A binder for this site on a PCC domain-containing protein from Actinoplanes faced a problem of mixed chemistry. Arginines and a lysine lay among acidic residues and small nonpolar patches, spread over helices, strands and loops. A side chain that suited one target residue could therefore repel or crowd its neighbor.

Target sequence: MDIESDGSRIFVRVDRGEDVVATVRLAVERLDLSAAVVTSGVGMVQAAELGSAAGGGKRSFPGLLDLSSLSGSVLRRHGTQVARLQAVLNDARNRTVGGRLIAARCHGVVGVLLAAVDLSMDVSEPPR

Starting nanobody sequence: EVQLVESGGGLVQAGGSLRLSCAASGFISDDLYFTWYRQAPGKEREWVAAINSDGNTFYADSVKGRFTISRDNSKNTVYLQMNSLKPEDTAVYYCNVYENLRSGETASYWGQGTQVTVSS

A model of the two together, with the target as the first chain:
Amino acid sequence: MDIESDGSRIFVRVDRGEDVVATVRLAVERLDLSAAVVTSGVGMVQAAELGSAAGGGKRSFPGLLDLSSLSGSVLRRHGTQVARLQAVLNDARNRTVGGRLIAARCHGVVGVLLAAVDLSMDVSEPPR
Amino acid sequence: EVQLVESGGGLVQAGGSLRLSCAASGFISDDLYFTWYRQAPGKEREWVAAINSDGNTFYADSVKGRFTISRDNSKNTVYLQMNSLKPEDTAVYYCNVYENLRSGETASYWGQGTQVTVSS
Repeated sequence: MDIESDGSRIFVRVDRGEDVVATVRLAVERLDLSAAVVTSGVGMVQAAELGSAAGGGKRSFPGLLDLSSLSGSVLRRHGTQVARLQAVLNDARNRTVGGRLIAARCHGVVGVLLAAVDLSMDVSEPPR
Repeated sequence: EVQLVESGGGLVQAGGSLRLSCAASGFISDDLYFTWYRQAPGKEREWVAAINSDGNTFYADSVKGRFTISRDNSKNTVYLQMNSLKPEDTAVYYCNVYENLRSGETASYWGQGTQVTVSS
């Protein structure tokens, strides 16, 4: 992977053969972010796995798909990184599938844009 | 509580083989995504290989053809068979698992790592 950041805006290049979700999560770890919002993801993938919104069943798509949208969050809660990413993908006949992105292998390159979110902002009362 | 314990690291000569194990315990569902990462001295942690719950495998280009990830669901254990080892493979190897939460979020848990040293 390759990471470029201007402070709050982060571009992650996912290289061929890397898993898109794993790479995004690792980028957030490398940047030591408590929270990030994924705003876009574009590129060709294969072996995509999509879950339902309720976290139930999943479907596997072994062939090539065009990732046209990726959005969601990567957060740290009680020391554990949690992520929820939603994807829109298209096949060669422009048939669209969507769902929670569990995994997808990068074919060529995938670009992912993130925004860092400062959850360290204390919305509680200041100390007296 | 999810716990991941890596084992099987050690010192090996270039061209040799090692088999890493990652034993998982705790709140692991049958919908698990296991990943191996490694971190060489002075470098960032990098993704190495992954296996999904359907048994599909994925590899970084630098290890493809030399490393094989597999899992034994009866033991809740993931393996990384490392063949044709090179000095560049020297690193601490970490096991990671993604656990699906009821919210649709996926939690990430890390093992403590096992050292692999490849001498020329």

Both chains are numbered sequentially, without an antibody numbering scheme. All structures and effects on binding described here came from a predictive model, not from laboratory measurement.

In the starting complex, the nanobody's framework rested against a target helix and loop, while CDR1 and CDR2 reached the target's E49, K58 and S60. CDR3 formed backbone hydrogen bonds with the target strand carrying Q81 and A83. Every substitution was made in the binder, on the current lead, meaning the best design up to that point.

## Variant 1: Y98R and N100D

In CDR3, Y98 packed against target R25, and N100 hydrogen-bonded to target R100. Together, Y98R and N100D made predicted binding stronger. R98 formed a salt bridge with target D19 and lay against target V21 and R25, while D100 formed a salt bridge with target R100. That arginine also exchanged a hydrogen bond to the binder's G104 backbone for one to T106. Complementary charges probably helped, although neither substitution could be credited alone. Both were carried forward.

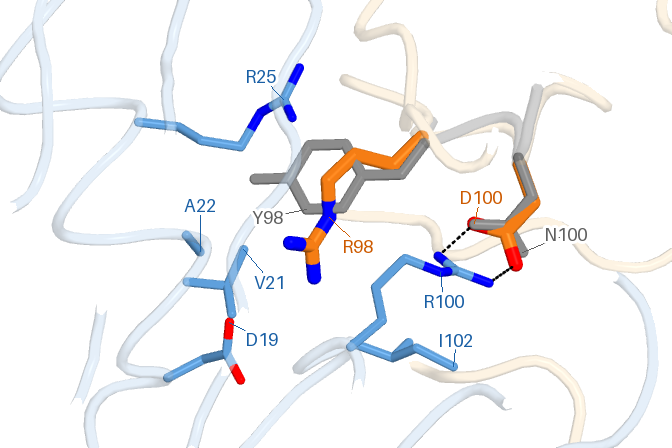
Y98R and N100D near target D19, V21, R25 and R100, with old side chains gray, new ones orange and target residues blue. Each close-up shows one of several predicted models, with close polar atoms joined by dashes; only those that persist from model to model count as bonds in the text.

## Variant 2: S103Y

S103 in CDR3 only grazed target R84. In computed binding, the S103Y variant was essentially unchanged. Y103 hydrogen-bonded to target R84 through its backbone, which needs no particular side chain. Binder L101 gained contact with target V82, while binder S53 lost its hydrogen bond to target K58. The ring apparently added little, and the lead kept serine.

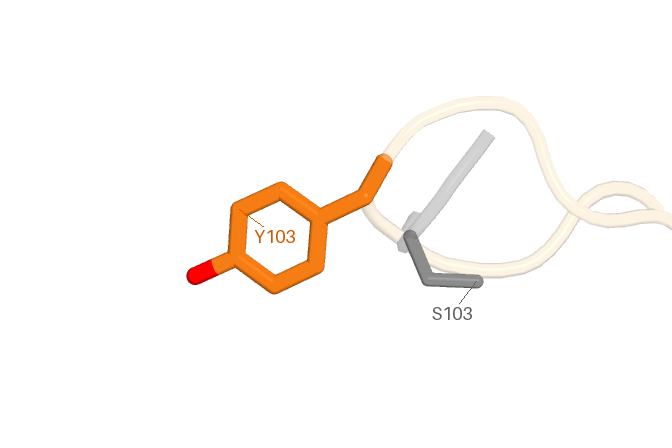
Close-up of S103Y, with no target residue near enough to be drawn.

## Variant 3: S108N

S108 in CDR3 made a backbone-to-backbone hydrogen bond with target Q81. With S108N engineered in, the binder was predicted to be a looser partner. The backbone bond survived, but N108 now packed against target R25, and binder R98 no longer did. The larger side chain may have disturbed the packing around that arginine. Serine was retained.

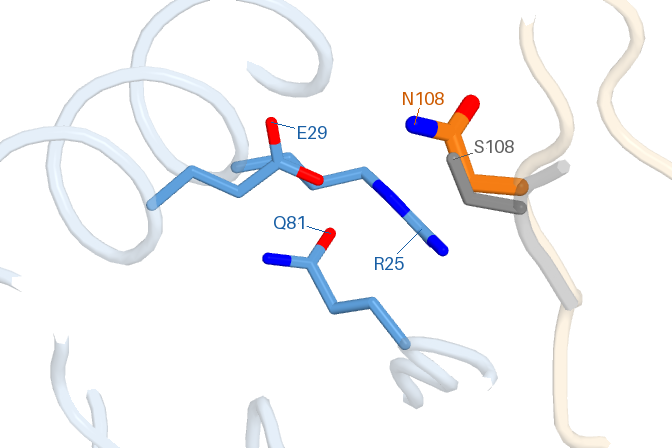
S108N with target R25, E29 and Q81.

## Variant 4: D100N and T106W

D100 formed a salt bridge with target R100. T106, also in CDR3, hydrogen-bonded to the same arginine and used its backbone to bind target R25 and A83. The D100N, T106W mutant showed greatly diminished predicted binding, and the model could not place it with confidence. Lost charge, the bulk of tryptophan or both could have been responsible. The lead stayed as it was.

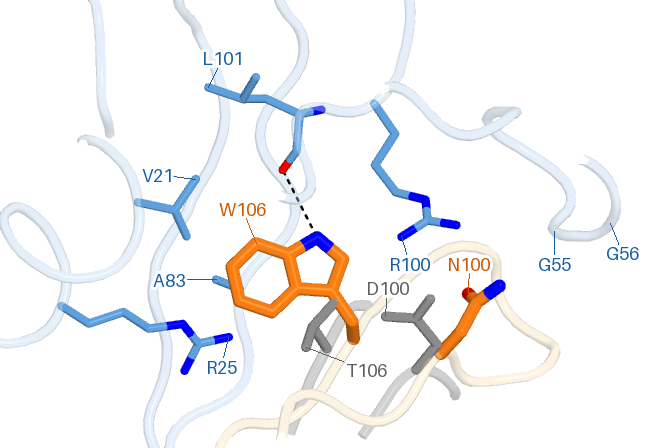
D100N and T106W with target V21, R25, A83 and R100.

## Variant 5: G104H

G104 in CDR3 lay at the fringe of target R84 and R100. G104H made predicted binding much weaker, leaving no reliable complex to inspect. Glycine takes little room and permits backbone angles that other residues disfavor, and the loop may have needed either property. The glycine stayed.

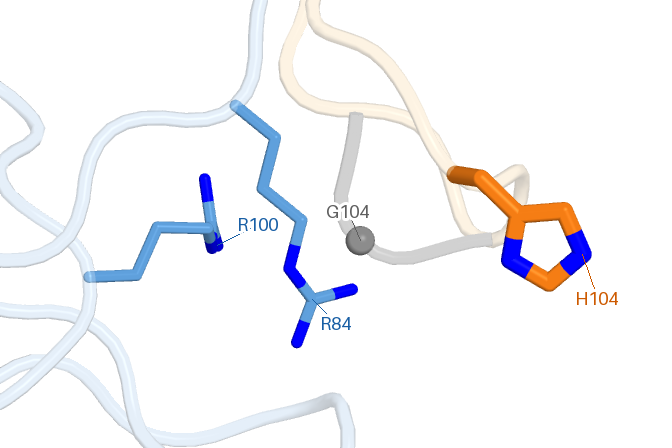
G104H laid onto the earlier design's pose, beside target R84 and R100.

## Variant 6: Y33T and R98K

Y33 in CDR1 packed on target A103, while R98 paired with target D19 and lay against target V21 and R25. Modelled binding of the Y33T, R98K variant was severely impaired, and its position on the target was uncertain. Threonine lacks the ring's reach, and lysine keeps arginine's charge without its broad hydrogen-bonding group. Either loss might have mattered, and neither substitution was kept.

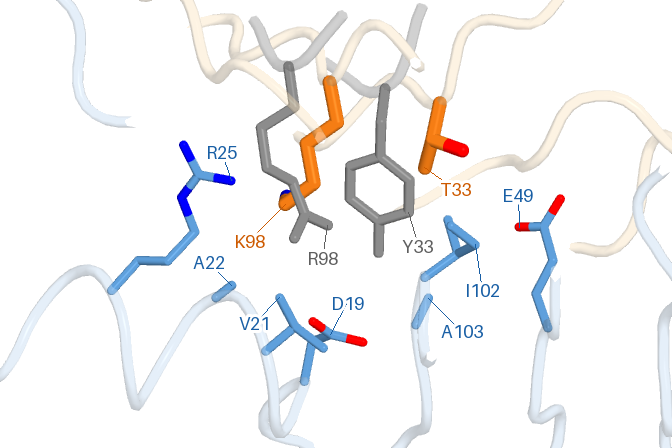
Y33T and R98K with target D19, V21, R25 and A103.

## Variant 7: N52L

N52 in CDR2 packed against target E49 and hydrogen-bonded to it. Once N52L was introduced, the target was predicted to find the binder a far tighter partner. Leucine gave up the hydrogen bond but packed on both E49 and A103 of the target.

Its neighbors also rearranged. Binder Y33 left target A103 and hydrogen-bonded to target K58, which lost its bond to binder S53 and gained a salt bridge with binder D100. Binder F58 gained contact with target D19. Covering the alanine and the glutamate's carbon chain with a nonpolar group, together with these adjustments, probably outweighed the lost bonds. This variant became the current lead.

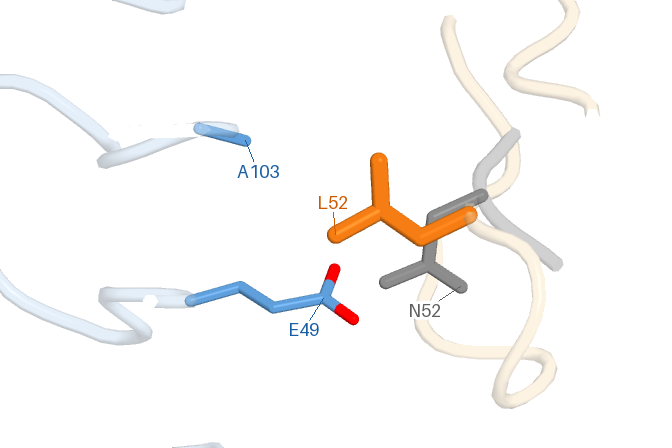
N52L with target E49 and A103.

## Variant 8: D54N

D54 in CDR2 hydrogen-bonded to target S60 and sat close to the like charge of target E49. In the D54N mutant, predicted binding was enhanced. N54 kept the bond to target S60 and added one to target E49. Asparagine has nearly the shape of aspartate but is neutral and can donate hydrogen bonds, so it likely turned a repulsion into an attraction. D54N joined the lead.

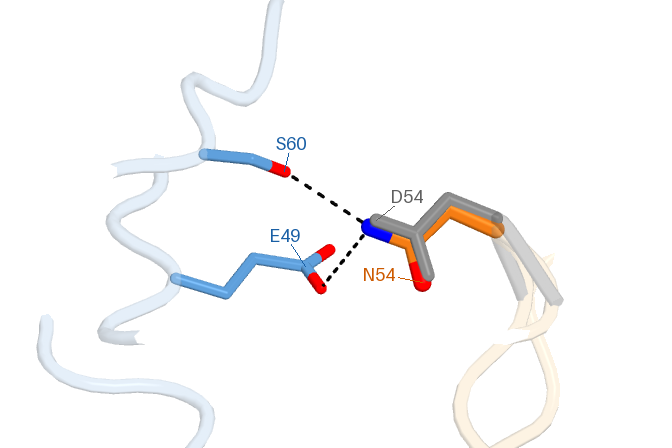
D54N with target E49 and S60.

## Variant 9: F58I

F58 in CDR2 packed across target D19, A47, A103, A104 and R105. F58I made computed binding far weaker. Of that patch, isoleucine reached only R105. Binder L52 also lost target A103, and binder N54 lost its bond to target E49. New polar contacts, including a salt bridge from binder E44 to target R30, did not compensate. A short, branched side chain apparently could not cover the same surface as a flat ring, and F58 remained.

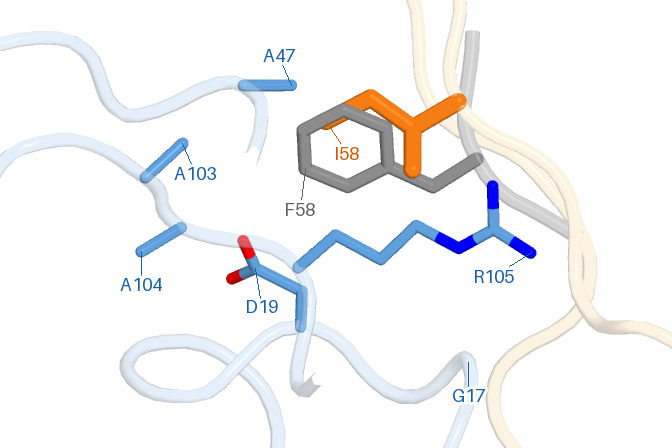
F58I with target D19, A47, A103, A104 and R105.

## Variant 10: I28A

I28 in CDR1 had no persistent contact with the target. The I28A variant was about unchanged in predicted binding, and alanine likewise made no steady contact, as suits a position outside the interface. The hydrogen bond from binder T106 to target R100 disappeared without evident cost. The lead kept isoleucine.

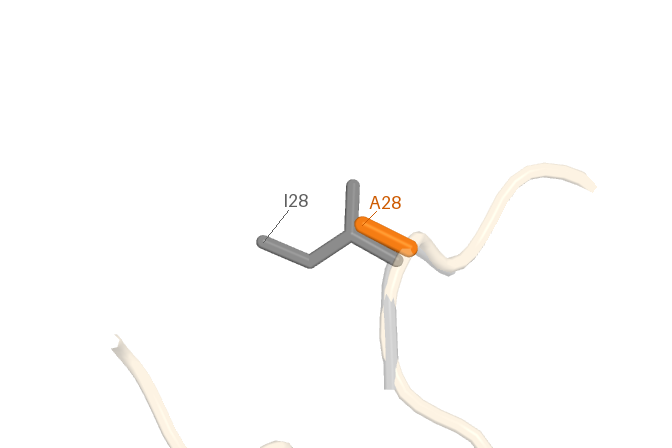
Close-up of I28A, with no target residue within drawing range.

## Variant 11: T106I

T106 bound target R25 and A83 through its backbone and also hydrogen-bonded to target R100. Carrying T106I, the binder was expected to be a much looser partner. The backbone bonds persisted, but the bond to target R100 was lost. Binder F58 also slipped off target A104, and binder K64 approached the like charge of target R105.

Because I28A had lost the same hydrogen bond harmlessly, that loss alone was a poor explanation. A larger, nonpolar group may have fitted badly between the target's arginines. Threonine was retained.

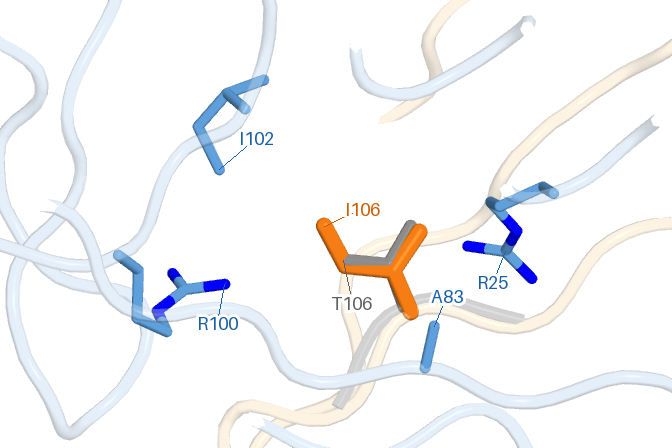
T106I with target R25, A83, R100 and I102.

## Variant 12: F58E

The ring of F58 spanned the target's A47, A103 and A104, along with D19 and R105. Mutation to glutamate sharply diminished predicted binding. E58 merely brushed target A47 and R105, forming no salt bridge with the arginine. Binder L52 lost target A103, and binder N54 lost its bonds to target E49 and S60. A carboxylate was probably ill suited to an alanine-rich patch bordered by aspartate. The substitution was discarded.

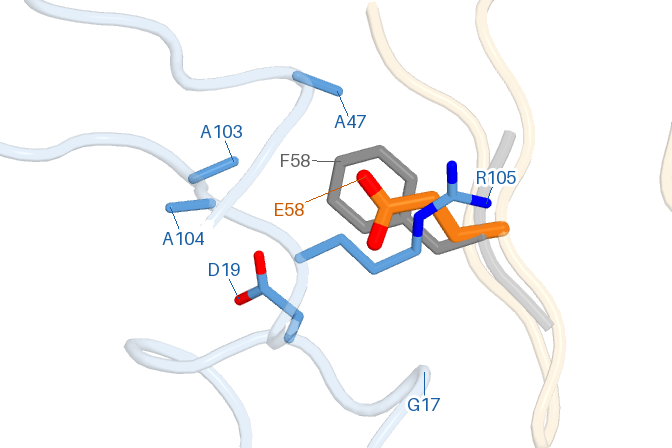
F58E with target D19, A47, A103, A104 and R105.

## Variant 13: S53W

S53 in CDR2 made only marginal contact with target E49. S53W made modelled binding much weaker. The nanobody shifted on the target, W53 found no lasting contact, and binder F58 lost target A47. The original arrangement may have had no room for tryptophan, though the contacts did not establish this. The lead kept serine.

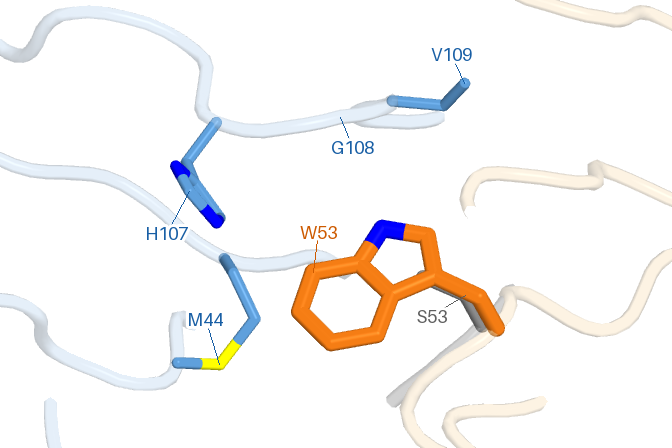
S53W with target M44, H107, G108 and V109, the old binder laid onto the new pose.

## Variant 14: F58Y

F58 covered the target patch formed by D19, A47, A103, A104 and R105, and F58Y added just a hydroxyl to its ring. Predicted binding of this variant was badly impaired. Y58 kept only its packing on target A47, and a new salt bridge from binder E44 to target R30 did not make up for it. Considered alongside isoleucine and glutamate, tyrosine suggested that the patch required both the shape and the nonpolar edge of phenylalanine, which stayed.

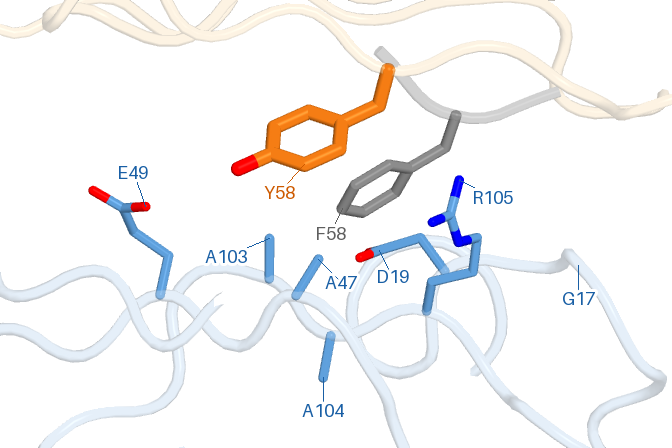
F58Y with target D19, A47, E49, A103, A104 and R105.

## Variant 15: S103K and T106R

In the current lead, the backbone of S103 hydrogen-bonded to target R84, and T106 engaged target R25, A83 and R100. With S103K and T106R installed, the binder was predicted to be a far looser partner, and no dependable binding geometry emerged. Positive charges near the target's arginines could have caused repulsion, and extra bulk at position 106 could have contributed. The effects were not separable, and neither substitution was adopted.

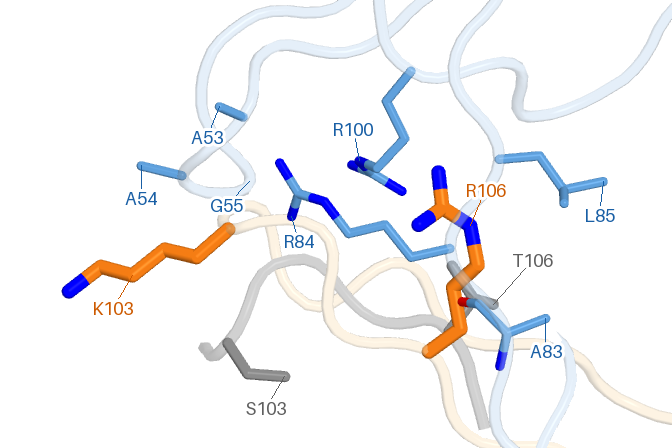
S103K and T106R laid onto the earlier design's pose, near target A83, R84 and R100.

## Variant 16: F58L and G104F

F58 rested on its alanine-rich target patch, while G104 lightly touched target A53, R84 and R100. The F58L, G104F mutant had greatly diminished computed binding and could not be confidently positioned. Both positions had already resisted single substitutions, so removing the ring or filling the space beside the glycine might each have sufficed. The lead was unaltered.

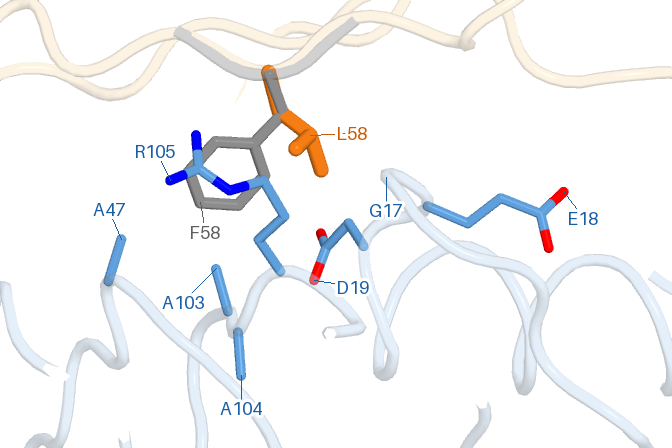
F58L laid onto the earlier design's pose, with target D19, A47, A103, A104 and R105.

## Variant 17: R98I and T106L

R98 paired with target D19, packed on target R25 and hydrogen-bonded to the backbone of target I102. T106 bonded to target R25, A83 and R100. Combining R98I with T106L made predicted binding far weaker. I98 kept only the packing on target R25. L106 retained the backbone bond to target A83 and packed on target I102, but lost the bonds to both arginines. Binder W47 and F58 also lost some packing. Nonpolar contact apparently could not replace the polar network, though the share of each substitution was unknown. Neither was kept.

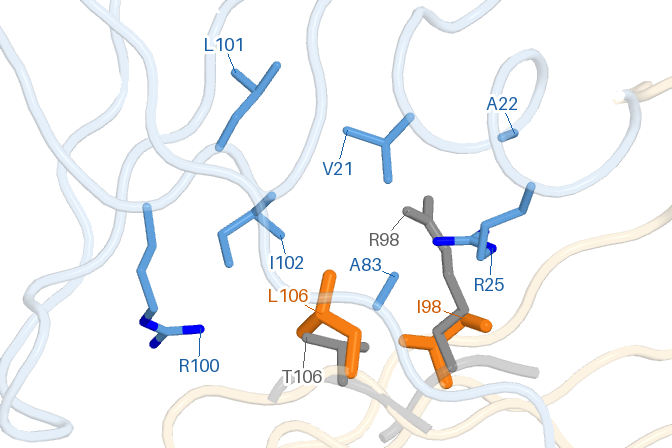
R98I and T106L with target R25, A83, R100 and I102.

## Variant 18: Y33L

Y33 now hydrogen-bonded to target K58 and packed on target I102. The Y33L variant was strongly impaired in predicted binding, with no trustworthy model of the complex. Leucine lacks both the ring and the hydroxyl, and presumably could not bridge these target residues. Tyrosine remained.

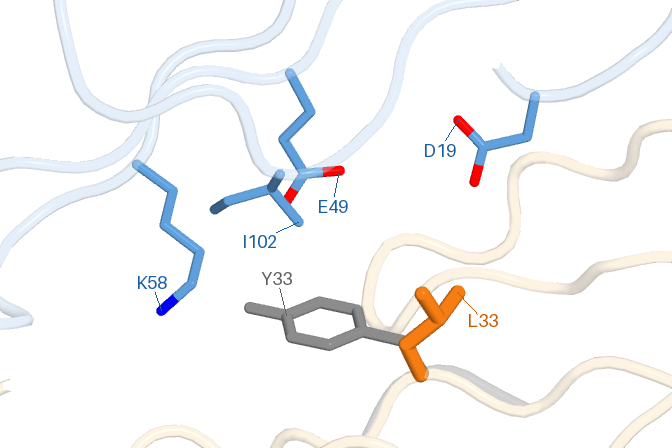
Y33L laid onto the earlier design's pose, with target D19, E49, K58 and I102.

## What the predictions favored

The best design was variant 8, which combined Y98R, N100D, N52L and D54N. Its interface was modelled with confidence, and its predicted binding was far better than that of the starting nanobody.

Final nanobody sequence: EVQLVESGGGLVQAGGSLRLSCAASGFISDDLYFTWYRQAPGKEREWVAAILSNGNTFYADSVKGRFTISRDNSKNTVYLQMNSLKPEDTAVYYCNVREDLRSGETASYWGQGTQVTVSS

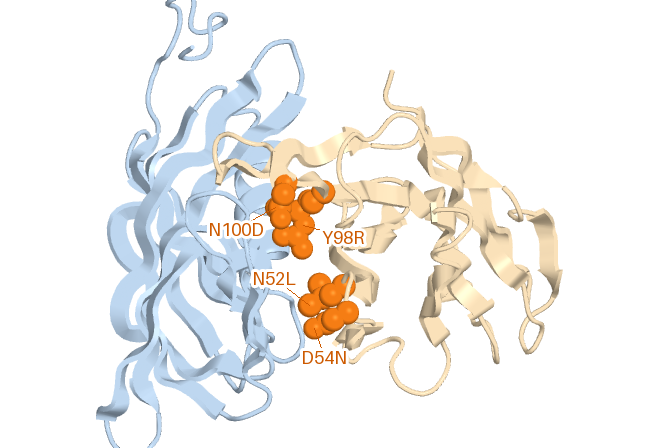
The whole final complex, with the target pale blue, the binder pale orange and side chains that differ from the start as orange spheres.

In CDR2, the predictions favored nonpolar leucine at 52 against target E49 and A103, a neutral hydrogen-bond donor at 54 beside target E49 and S60, and phenylalanine at 58 over the alanine-rich patch. In CDR1, they favored tyrosine at 33, reaching target K58 and I102. In CDR3, they favored arginine at 98 facing target D19 together with aspartate at 100 between target K58 and R100. Small residues suited the rest of that contact: glycine at 104, and threonine at 106 and serine at 108 where the backbone paired with the target strand. Framework Y37, R45 and W47 supplied further packing but were never varied.

The predictions argued against a negative charge at binder position 54, added bulk at 53, 104, 106 or 108, and even conservative replacement of binder F58. Alanine at 28 and tyrosine at 103 were tolerated but offered no predicted gain.